# Design review of a minibinder against HI_0804

The target was HI_0804, an uncharacterized protein from Haemophilus influenzae. The sequence used, possibly a single domain, was: MFTLPYYLPQNLNKCIISESKTLEKNSLIYAQGEKPKEFYFLKQGLVGLYHSLENGKETLTRLYHANEYFGFRTIFSETSYHCSAKVLMEADIVRIFPGNHANFIANNPDFSCYLMKQLSNELLMQNTE

The site was mostly helical, and the binder was a three-helix protein of 63 residues that began as: VDEELDDLRSRPEESDSDSLRRFGRYFRRLFDYLRRLRRGEAPPEEAEEVMASGSEVAPPFAL

Predicted structure:
């Protein structure tokens, strides 16, 4: 019963939230190098992040499962997506458009802390090899 | 949350430590600001200043 509450997209302030959309396996959600305008919530399915090397080889770097957010690092830094996000199992995905990042963070402080914890966990996984 | 940030910096001397330290300091500062904001101890307008200090700091690895 007592699981940590996670934040539902509809409870977020100062953003535009899409209705969920079902994407088929192998759909590309965003591409490495694109400039981000939104981040995502995975309602169902499985999403993988792939990093493309100079030789064209792609390496799977991260998996996201239902009830996780992804593509949100750009809220905290002004960088392009460094990986491509692809659907690995048919997925229901919600797109979230935060607008001005400082304004979004200040109007969603608890959620922002939650995302910072998730990003910190992801970086720890990368550094432990 | 604070433990997770400390874990990221648990090996500062052995890794690409300057980049990781700059990112960790930025995240610590931002987390401290958000905690103060939740308590009513900081104005919302301060967010721009805090984020400007780290907006150009790329995380050590892209995700």
């Amino acid at each position: 019963m007592f699981t940590l509450p996670y934040y539902l997209p509809q409870n977020l302030n100062k953003c535009i939230i899409s209705e969920s959309k079902t994407l088929e396996k192998n759909s590309l959600i965003y591409a490495q190098g694109e400039k981000p305008k939104e981040f995502y919530f995975l309602k169902q399915g499985l999403v993988g992040l792939y990093h493309s090397l100079e030789n064209g080889k792609e390496t799977l770097t991260r998996l996201y499962h239902a009830n996780e957010y992804f593509g949100f690092r750009t809220i905290f830094s002004e960088t392009s997506y460094h990986c491509s996000a692809k659907v690995l199992m048919e997925a229901d995905i919600v797109r979230i458009f935060p607008g001005n990042h400082a304004n979004f963070i200040a109007n969603n402080p608890d959620f922002s802390c939650y995302l910072m914890k998730q990003l910190s966990n992801e970086l720890l996984m990368q550094n432990t090899e | 949350v604070d433990e997770e940030l400390d874990d990221l910096r648990s090996r500062p001397e052995e890794s690409d430590s300057d980049s990781l330290r700059r990112f960790g300091r930025y995240f610590r500062r931002l987390f401290d600001y958000l905690r103060r904001l939740r308590r009513g101890e900081a104005p919302p307008e301060e967010a721009e200043e805090v984020m400007a200090s780290g907006s150009e700091v790329a995380p050590p690895f892209a995700l």

Binder helix 2 lay along a largely nonpolar strip formed by target F76, I105, P109, C113, M116 and L119. Helix 1 met target S120, L123 and L124, while helix 3 ran from target A102 toward R73. Throughout, residues numbered up to 63 are the binder's and higher numbers are the target's. All structures and binding effects here were computed, not measured.

## Step 1: E48->F

E48, on helix 3, rested against target A102. Introducing E48->F lowered the binder's predicted affinity. The ring touched N100 as well as A102, but M51 lost target H101 and A62 lost its backbone hydrogen bond to Q126. The extra contact apparently offered little, and the starting sequence remained the working design.

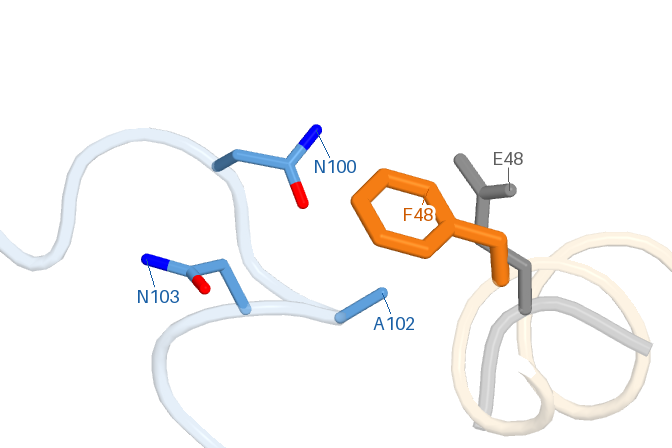
E48->F beside target N100, A102 and N103, with the old side chain gray, the new one orange and target residues blue. In every panel, a dashed line is a polar contact in that particular model; the discussion ignores those that don't recur across predictions.

## Step 2: S17->E + G54->P

S17 sat in a loop with no lasting target contact, and G54, in helix 3, grazed target F76. Predicted binding after the pair was worse than that of the working design. E17 stayed free, P54 met target S77 and E78, and the binder shifted, parting F27 from F76 and L34 from I105. Proline may have distorted the helix, although its effect was not isolated. Neither change was kept.

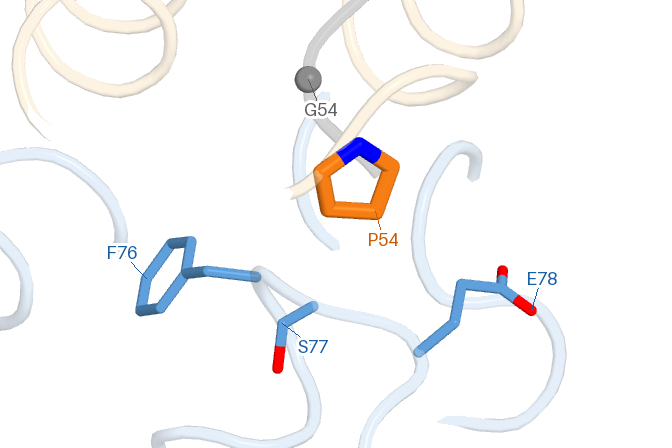
G54->P beside target F76, S77 and E78.

## Step 3: V1->G + R9->I

The terminal V1 brushed target K117, while R9, in helix 1, had no consistent partner on the target. In the predictions, the pair seemed to help. G1 still only brushed K117, and I9 lightly touched M116 and S120. Nearby, E4 gained a salt bridge to K117, and L5 settled on C113 and M116. Helix 1 probably seated better, though neither change could be credited alone. Both entered the working design.

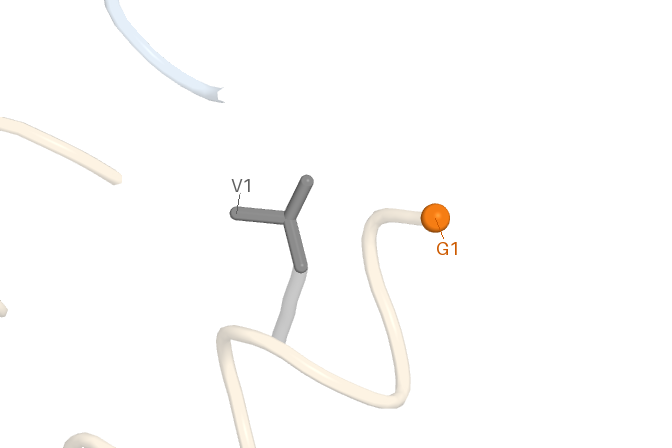
V1->G, with the old binder laid onto the new pose and no target residue near enough to draw.

## Step 4: F27->I + P60->S

F27, in helix 2, lay against target F76, M116 and L119; P60, in helix 3, made no lasting contact. After these changes, the binder was predicted to hold the target far more loosely than the working design did. I27 retained only M116, S60 skimmed H82, and the E4 salt bridge disappeared, although D2 formed one with K117. Losing a ring that spanned the nonpolar strip was the likely cause, but serine may have contributed. The pair was dropped.

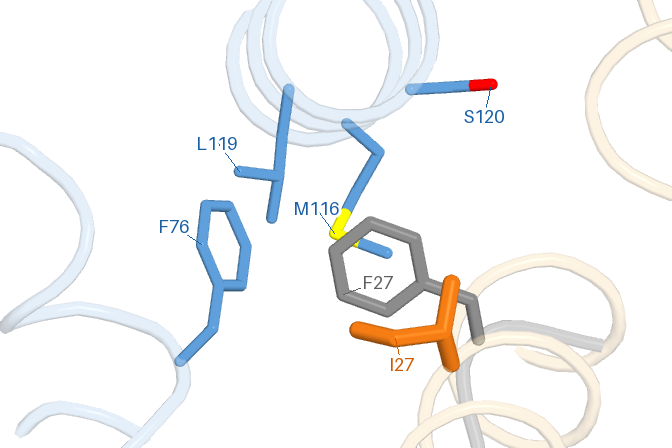
F27->I among target F76, M116, L119 and S120.

## Step 5: F23->L

F23, in helix 2, contacted target L119 and L123. Introducing F23->L slightly lowered the computed affinity. The smaller leucine only just reached L123, suggesting a modest loss of nonpolar coverage. F23 stayed.

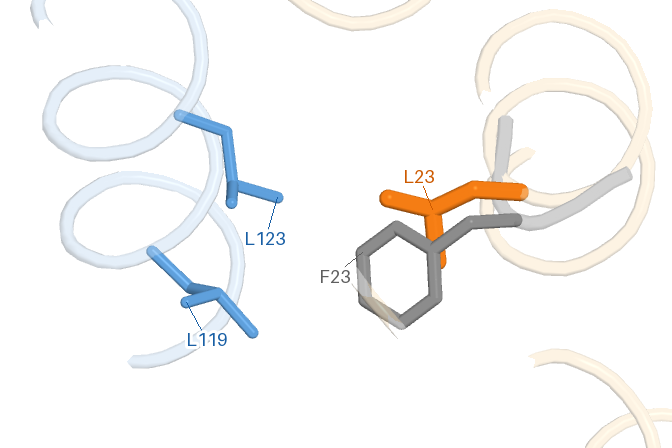
F23->L beside target L119 and L123.

## Step 6: P60->V

P60 had no steady hold on the target. Modelled binding after P60->V was better than that of the working design. Valine reached target L123, and neighbouring F61 gained F76 and S77, although A62 lost its hydrogen bond to Q126. Replacing proline with a branched nonpolar residue plausibly both added packing and let the end of helix 3 settle differently. V60 was carried forward.

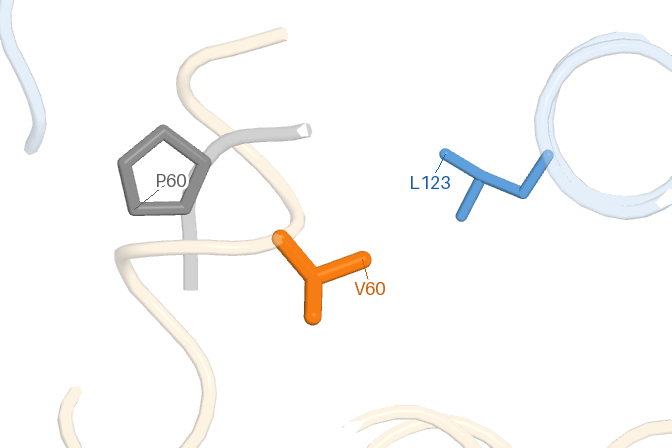
P60->V beside target L123, with the old binder laid onto the new pose.

## Step 7: F31->W

F31, in helix 2, leaned on target C113. The F31->W change seemed to hurt predicted binding. Tryptophan made only glancing contact with C113 and M116, so the larger ring probably fitted poorly. New backbone hydrogen bonds from F61 and A62 to target H82 did not appear to compensate, and F31 was retained.

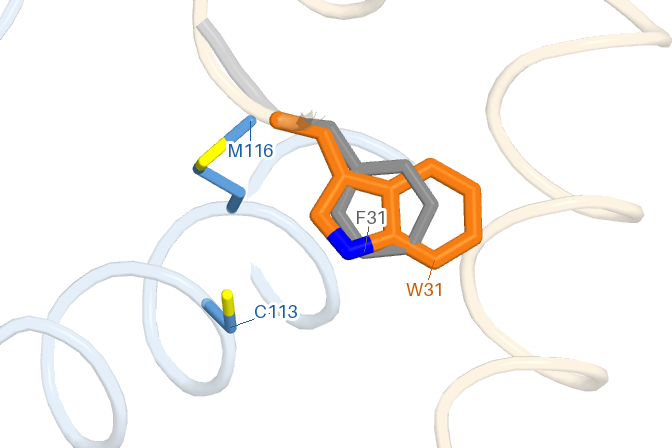
F31->W beside target C113 and M116.

## Step 8: L37->V

L37, late in helix 2, touched target A106. After L37->V, the binder was predicted to hold on about as tightly as the working design. Valine met P109 instead, apparently trading one small nonpolar contact for another. The change was not adopted.

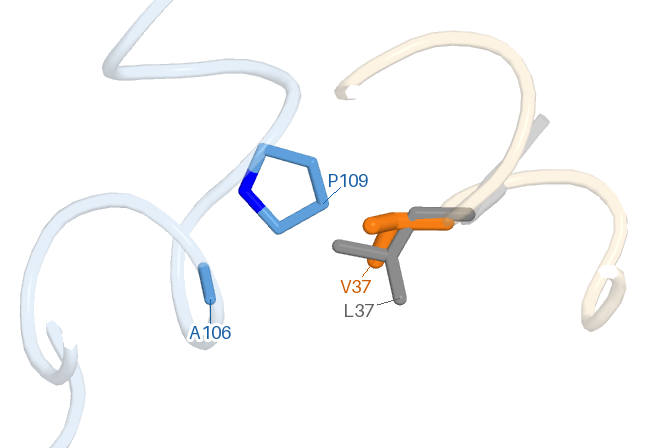
L37->V beside target A106 and P109.

## Step 9: Y26->W + L30->I

In helix 2, Y26 lay against target F76 and hydrogen-bonded to its backbone, while L30 touched F76 and M116. Introducing the pair sharply lowered predicted affinity. No reliable bound arrangement emerged, so new contacts could not be read. Tryptophan lacks tyrosine's hydroxyl, and isoleucine branches closer to the backbone than leucine; either could have spoiled the fit around F76. Both were discarded.

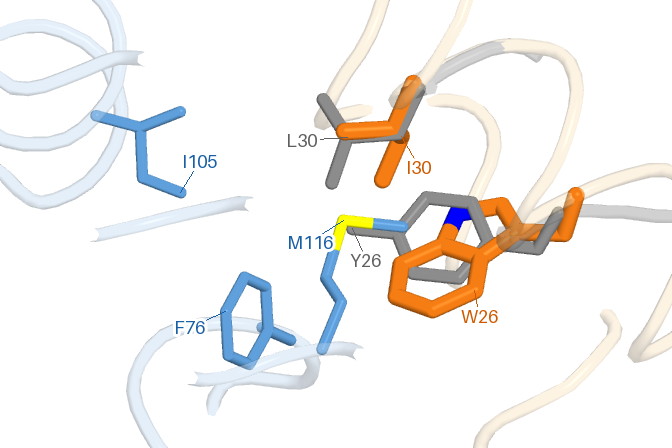
Y26->W + L30->I with target F76, I105 and M116.

## Step 10: P12->F

P12, in helix 1, touched only target L124. Predicted binding after P12->F was far better than that of the working design. The ring spread across S120, L123 and L124, and A62 gained a backbone hydrogen bond to H82. A larger, flat side chain probably covered surface that proline could not reach, and removing proline may also have eased the helix. F12 joined the working design.

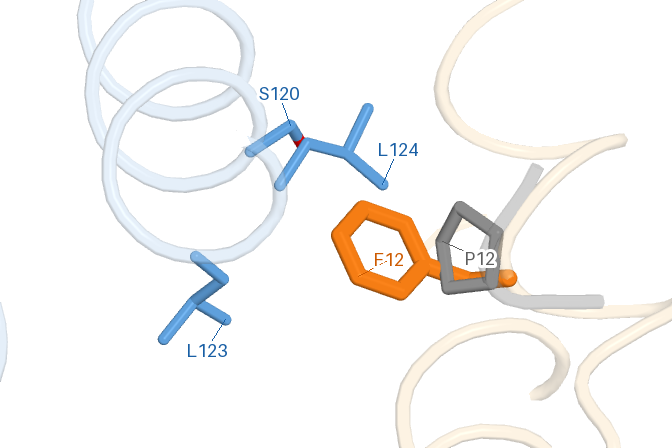
P12->F beside target S120, L123 and L124.

## Step 11: V57->A + V60->I

In helix 3, V57 had no regular target contact and V60 touched target L123. The pair seemed to do nothing to computed binding. A57 remained uninvolved and I60 kept L123, suggesting that either branched side chain served at position 60. Both valines stayed.

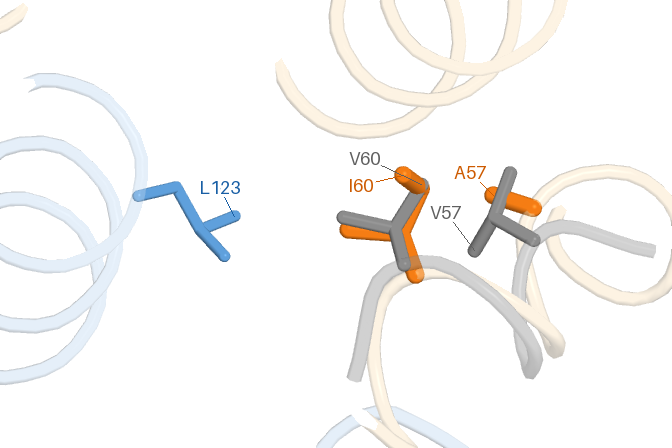
V57->A + V60->I with target L123.

## Step 12: F23->L

F23 still touched target L119 and L123, now in a binder carrying F12 and V60. After F23->L, the modelled grip was about as tight as that of the working design. Leucine again only grazed L123. With F12 and V60 also covering that residue, the ring at 23 may have mattered less than in step 5. The working design was unchanged.

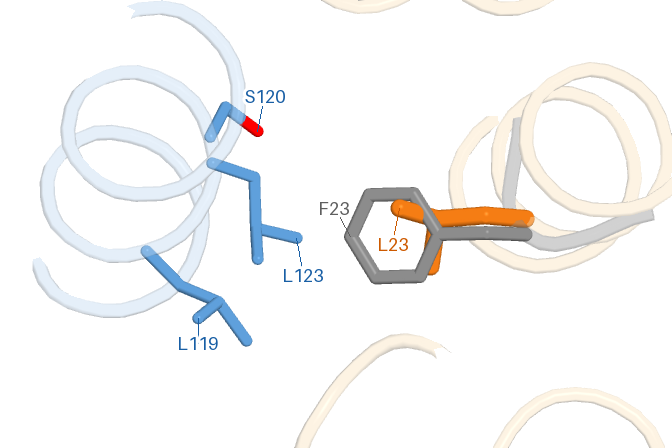
F23->L beside target L119, S120 and L123.

## Step 13: L5->D + A62->L

L5, in helix 1, lay on target C113, M116 and K117. A62, in helix 3, touched target H82 and made a backbone hydrogen bond to it. Introducing the pair lowered predicted affinity. D5 formed a salt bridge with K117 but gave up C113 and M116, while L8 lost K117 and S120. L62 touched H82 without the hydrogen bond. A charge was probably a poor exchange for nonpolar packing, though the two effects were not separated. Neither change was kept.

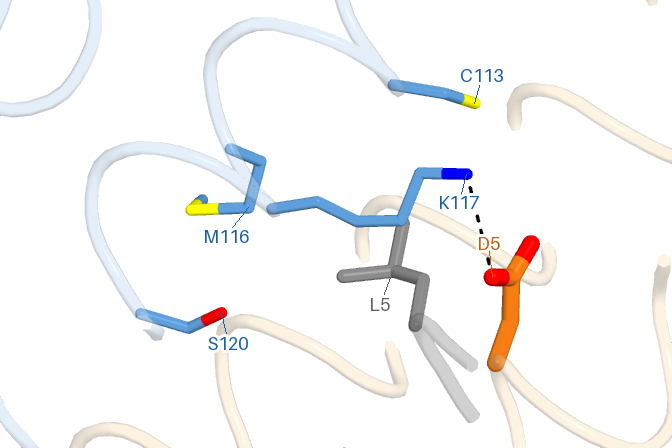
L5->D among target C113, M116, K117 and S120.

## Step 14: M51->W

M51, in helix 3, contacted target A102 and I105. Computed binding after M51->W was on par with that of the working design. Tryptophan hydrogen-bonded to the backbone of I75 and touched F76, S77, E78, H101 and A102. Meanwhile, F61 exchanged its hydrogen bond to R73 for one to H82, and A62 lost its own to H82. Gains and losses may have cancelled, and M51 stayed.

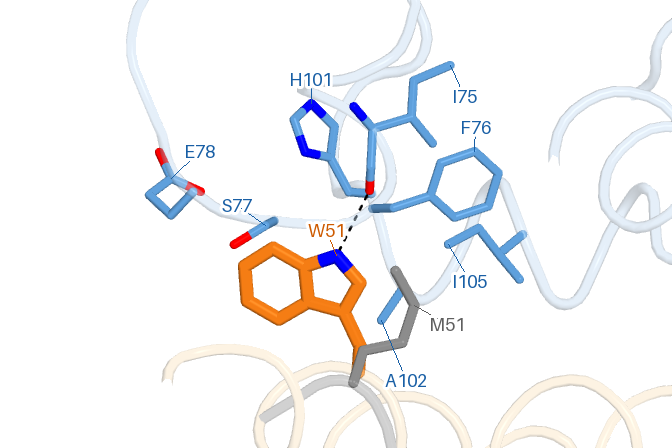
M51->W among target I75, F76, S77, E78, H101, A102 and I105.

## Step 15: F12->H

F12 covered target S120, L123 and L124. The F12->H change seemed to make no difference to predicted binding. Histidine kept those partners and added a hydrogen bond to the backbone of S120. This suggested that a ring's reach mattered more here than strong hydrophobicity. F12 was retained.

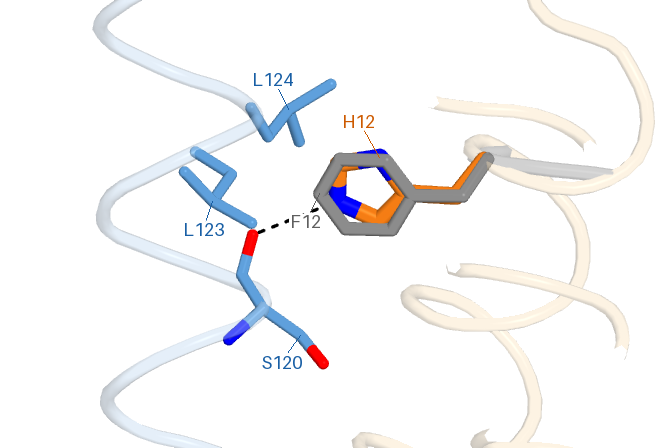
F12->H beside target S120, L123 and L124.

## Step 16: L20->H

L20, early in helix 2, made faint contact with target N127. After L20->H, the binder was expected to hold on about as tightly as the working design. Histidine met N127 more fully, but this polar edge apparently contributed little. The change was set aside.

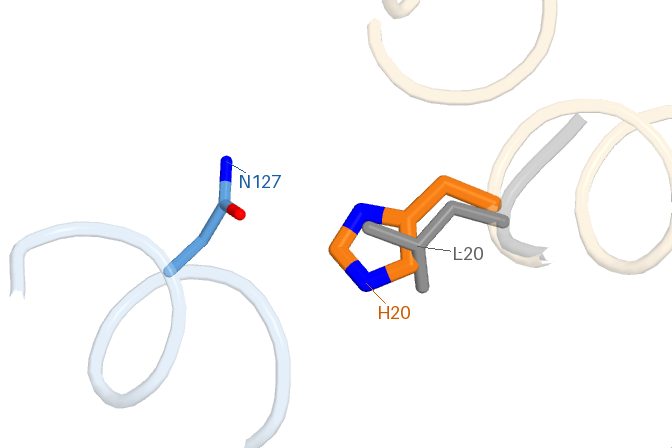
L20->H beside target N127.

## Step 17: E48->W

E48 now only skimmed target A102. Introducing E48->W left predicted affinity about the same. Tryptophan rested on A102, and R11 gained a distant salt bridge to target E129. Neither aromatic residue tried at 48 had helped, and the contacts did not clearly explain why only phenylalanine, in an earlier design, had hurt. E48 stayed.

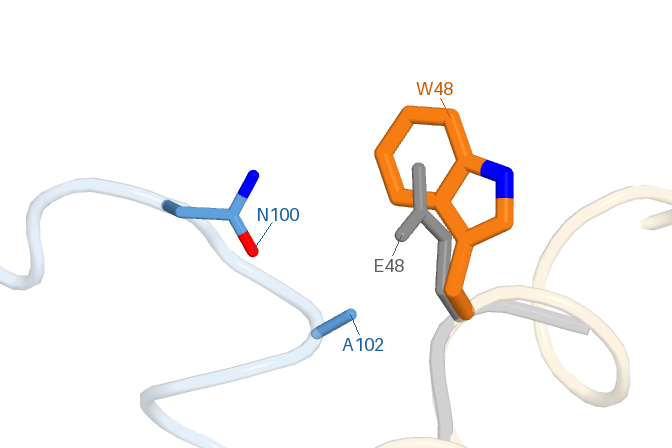
E48->W beside target N100 and A102.

## Step 18: F23->L + V60->I

F23 touched target L119 and L123, and V60 shared L123. Predicted binding after the pair was on par with that of the working design. I60 held L123 while L23 scarcely reached it, consistent with neighbouring side chains covering for the lost ring. Neither change was adopted.

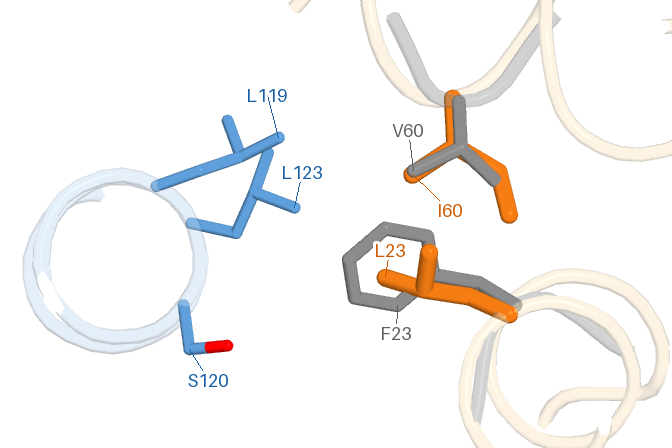
F23->L + V60->I with target L119, S120 and L123.

## The final design: V1->G + R9->I + P12->F + P60->V

The best design was the one reached in step 10. It had a confidently modelled interface and was predicted to bind far better than the start. Its sequence was: GDEELDDLISRFEESDSDSLRRFGRYFRRLFDYLRRLRRGEAPPEEAEEVMASGSEVAPVFAL

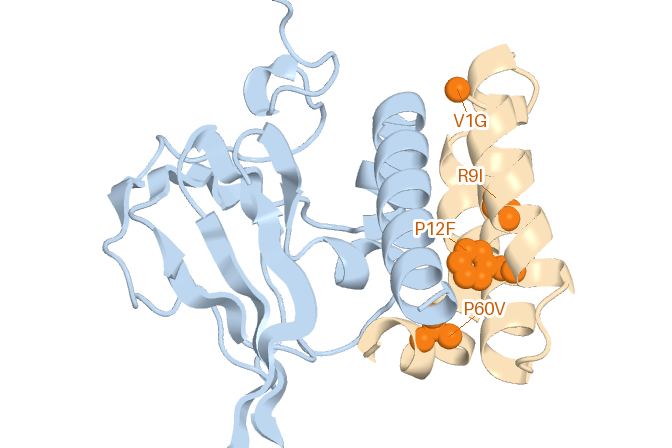
The whole final complex, with the target pale blue, the binder pale orange and side chains that differ from the start as orange spheres.

## What this target wanted from a binder

The predictions favored a nonpolar helix 2 face over target F76, C113, M116 and L119, with tyrosine at 26 bonding to the F76 backbone, phenylalanine at 27 and 31, and leucine at 30. Both of the largest losses involved this face, though each came from paired changes. L34 and the salt bridge from R38 to target D110 extended it but were never varied.

Around that core, they favored covering target S120, L123 and L124 with a ring at 12, either phenylalanine or histidine, and reaching L123 with valine or isoleucine at 60. With those present, position 23 tolerated leucine. Helix 1 fared better with G1 and I9 together, with L5 on the nonpolar strip and E4 paired with target K117. At the other end, F61 lay on target F76, and the last three residues offered backbone hydrogen bonds to R73 and H82.

The predictions argued against tryptophan at 31 and, on paired evidence, against shrinking 27, reshaping 26 and 30 together, aspartate at 5 and proline at 54. Added contact at 20, 48 or 51 brought no predicted gain.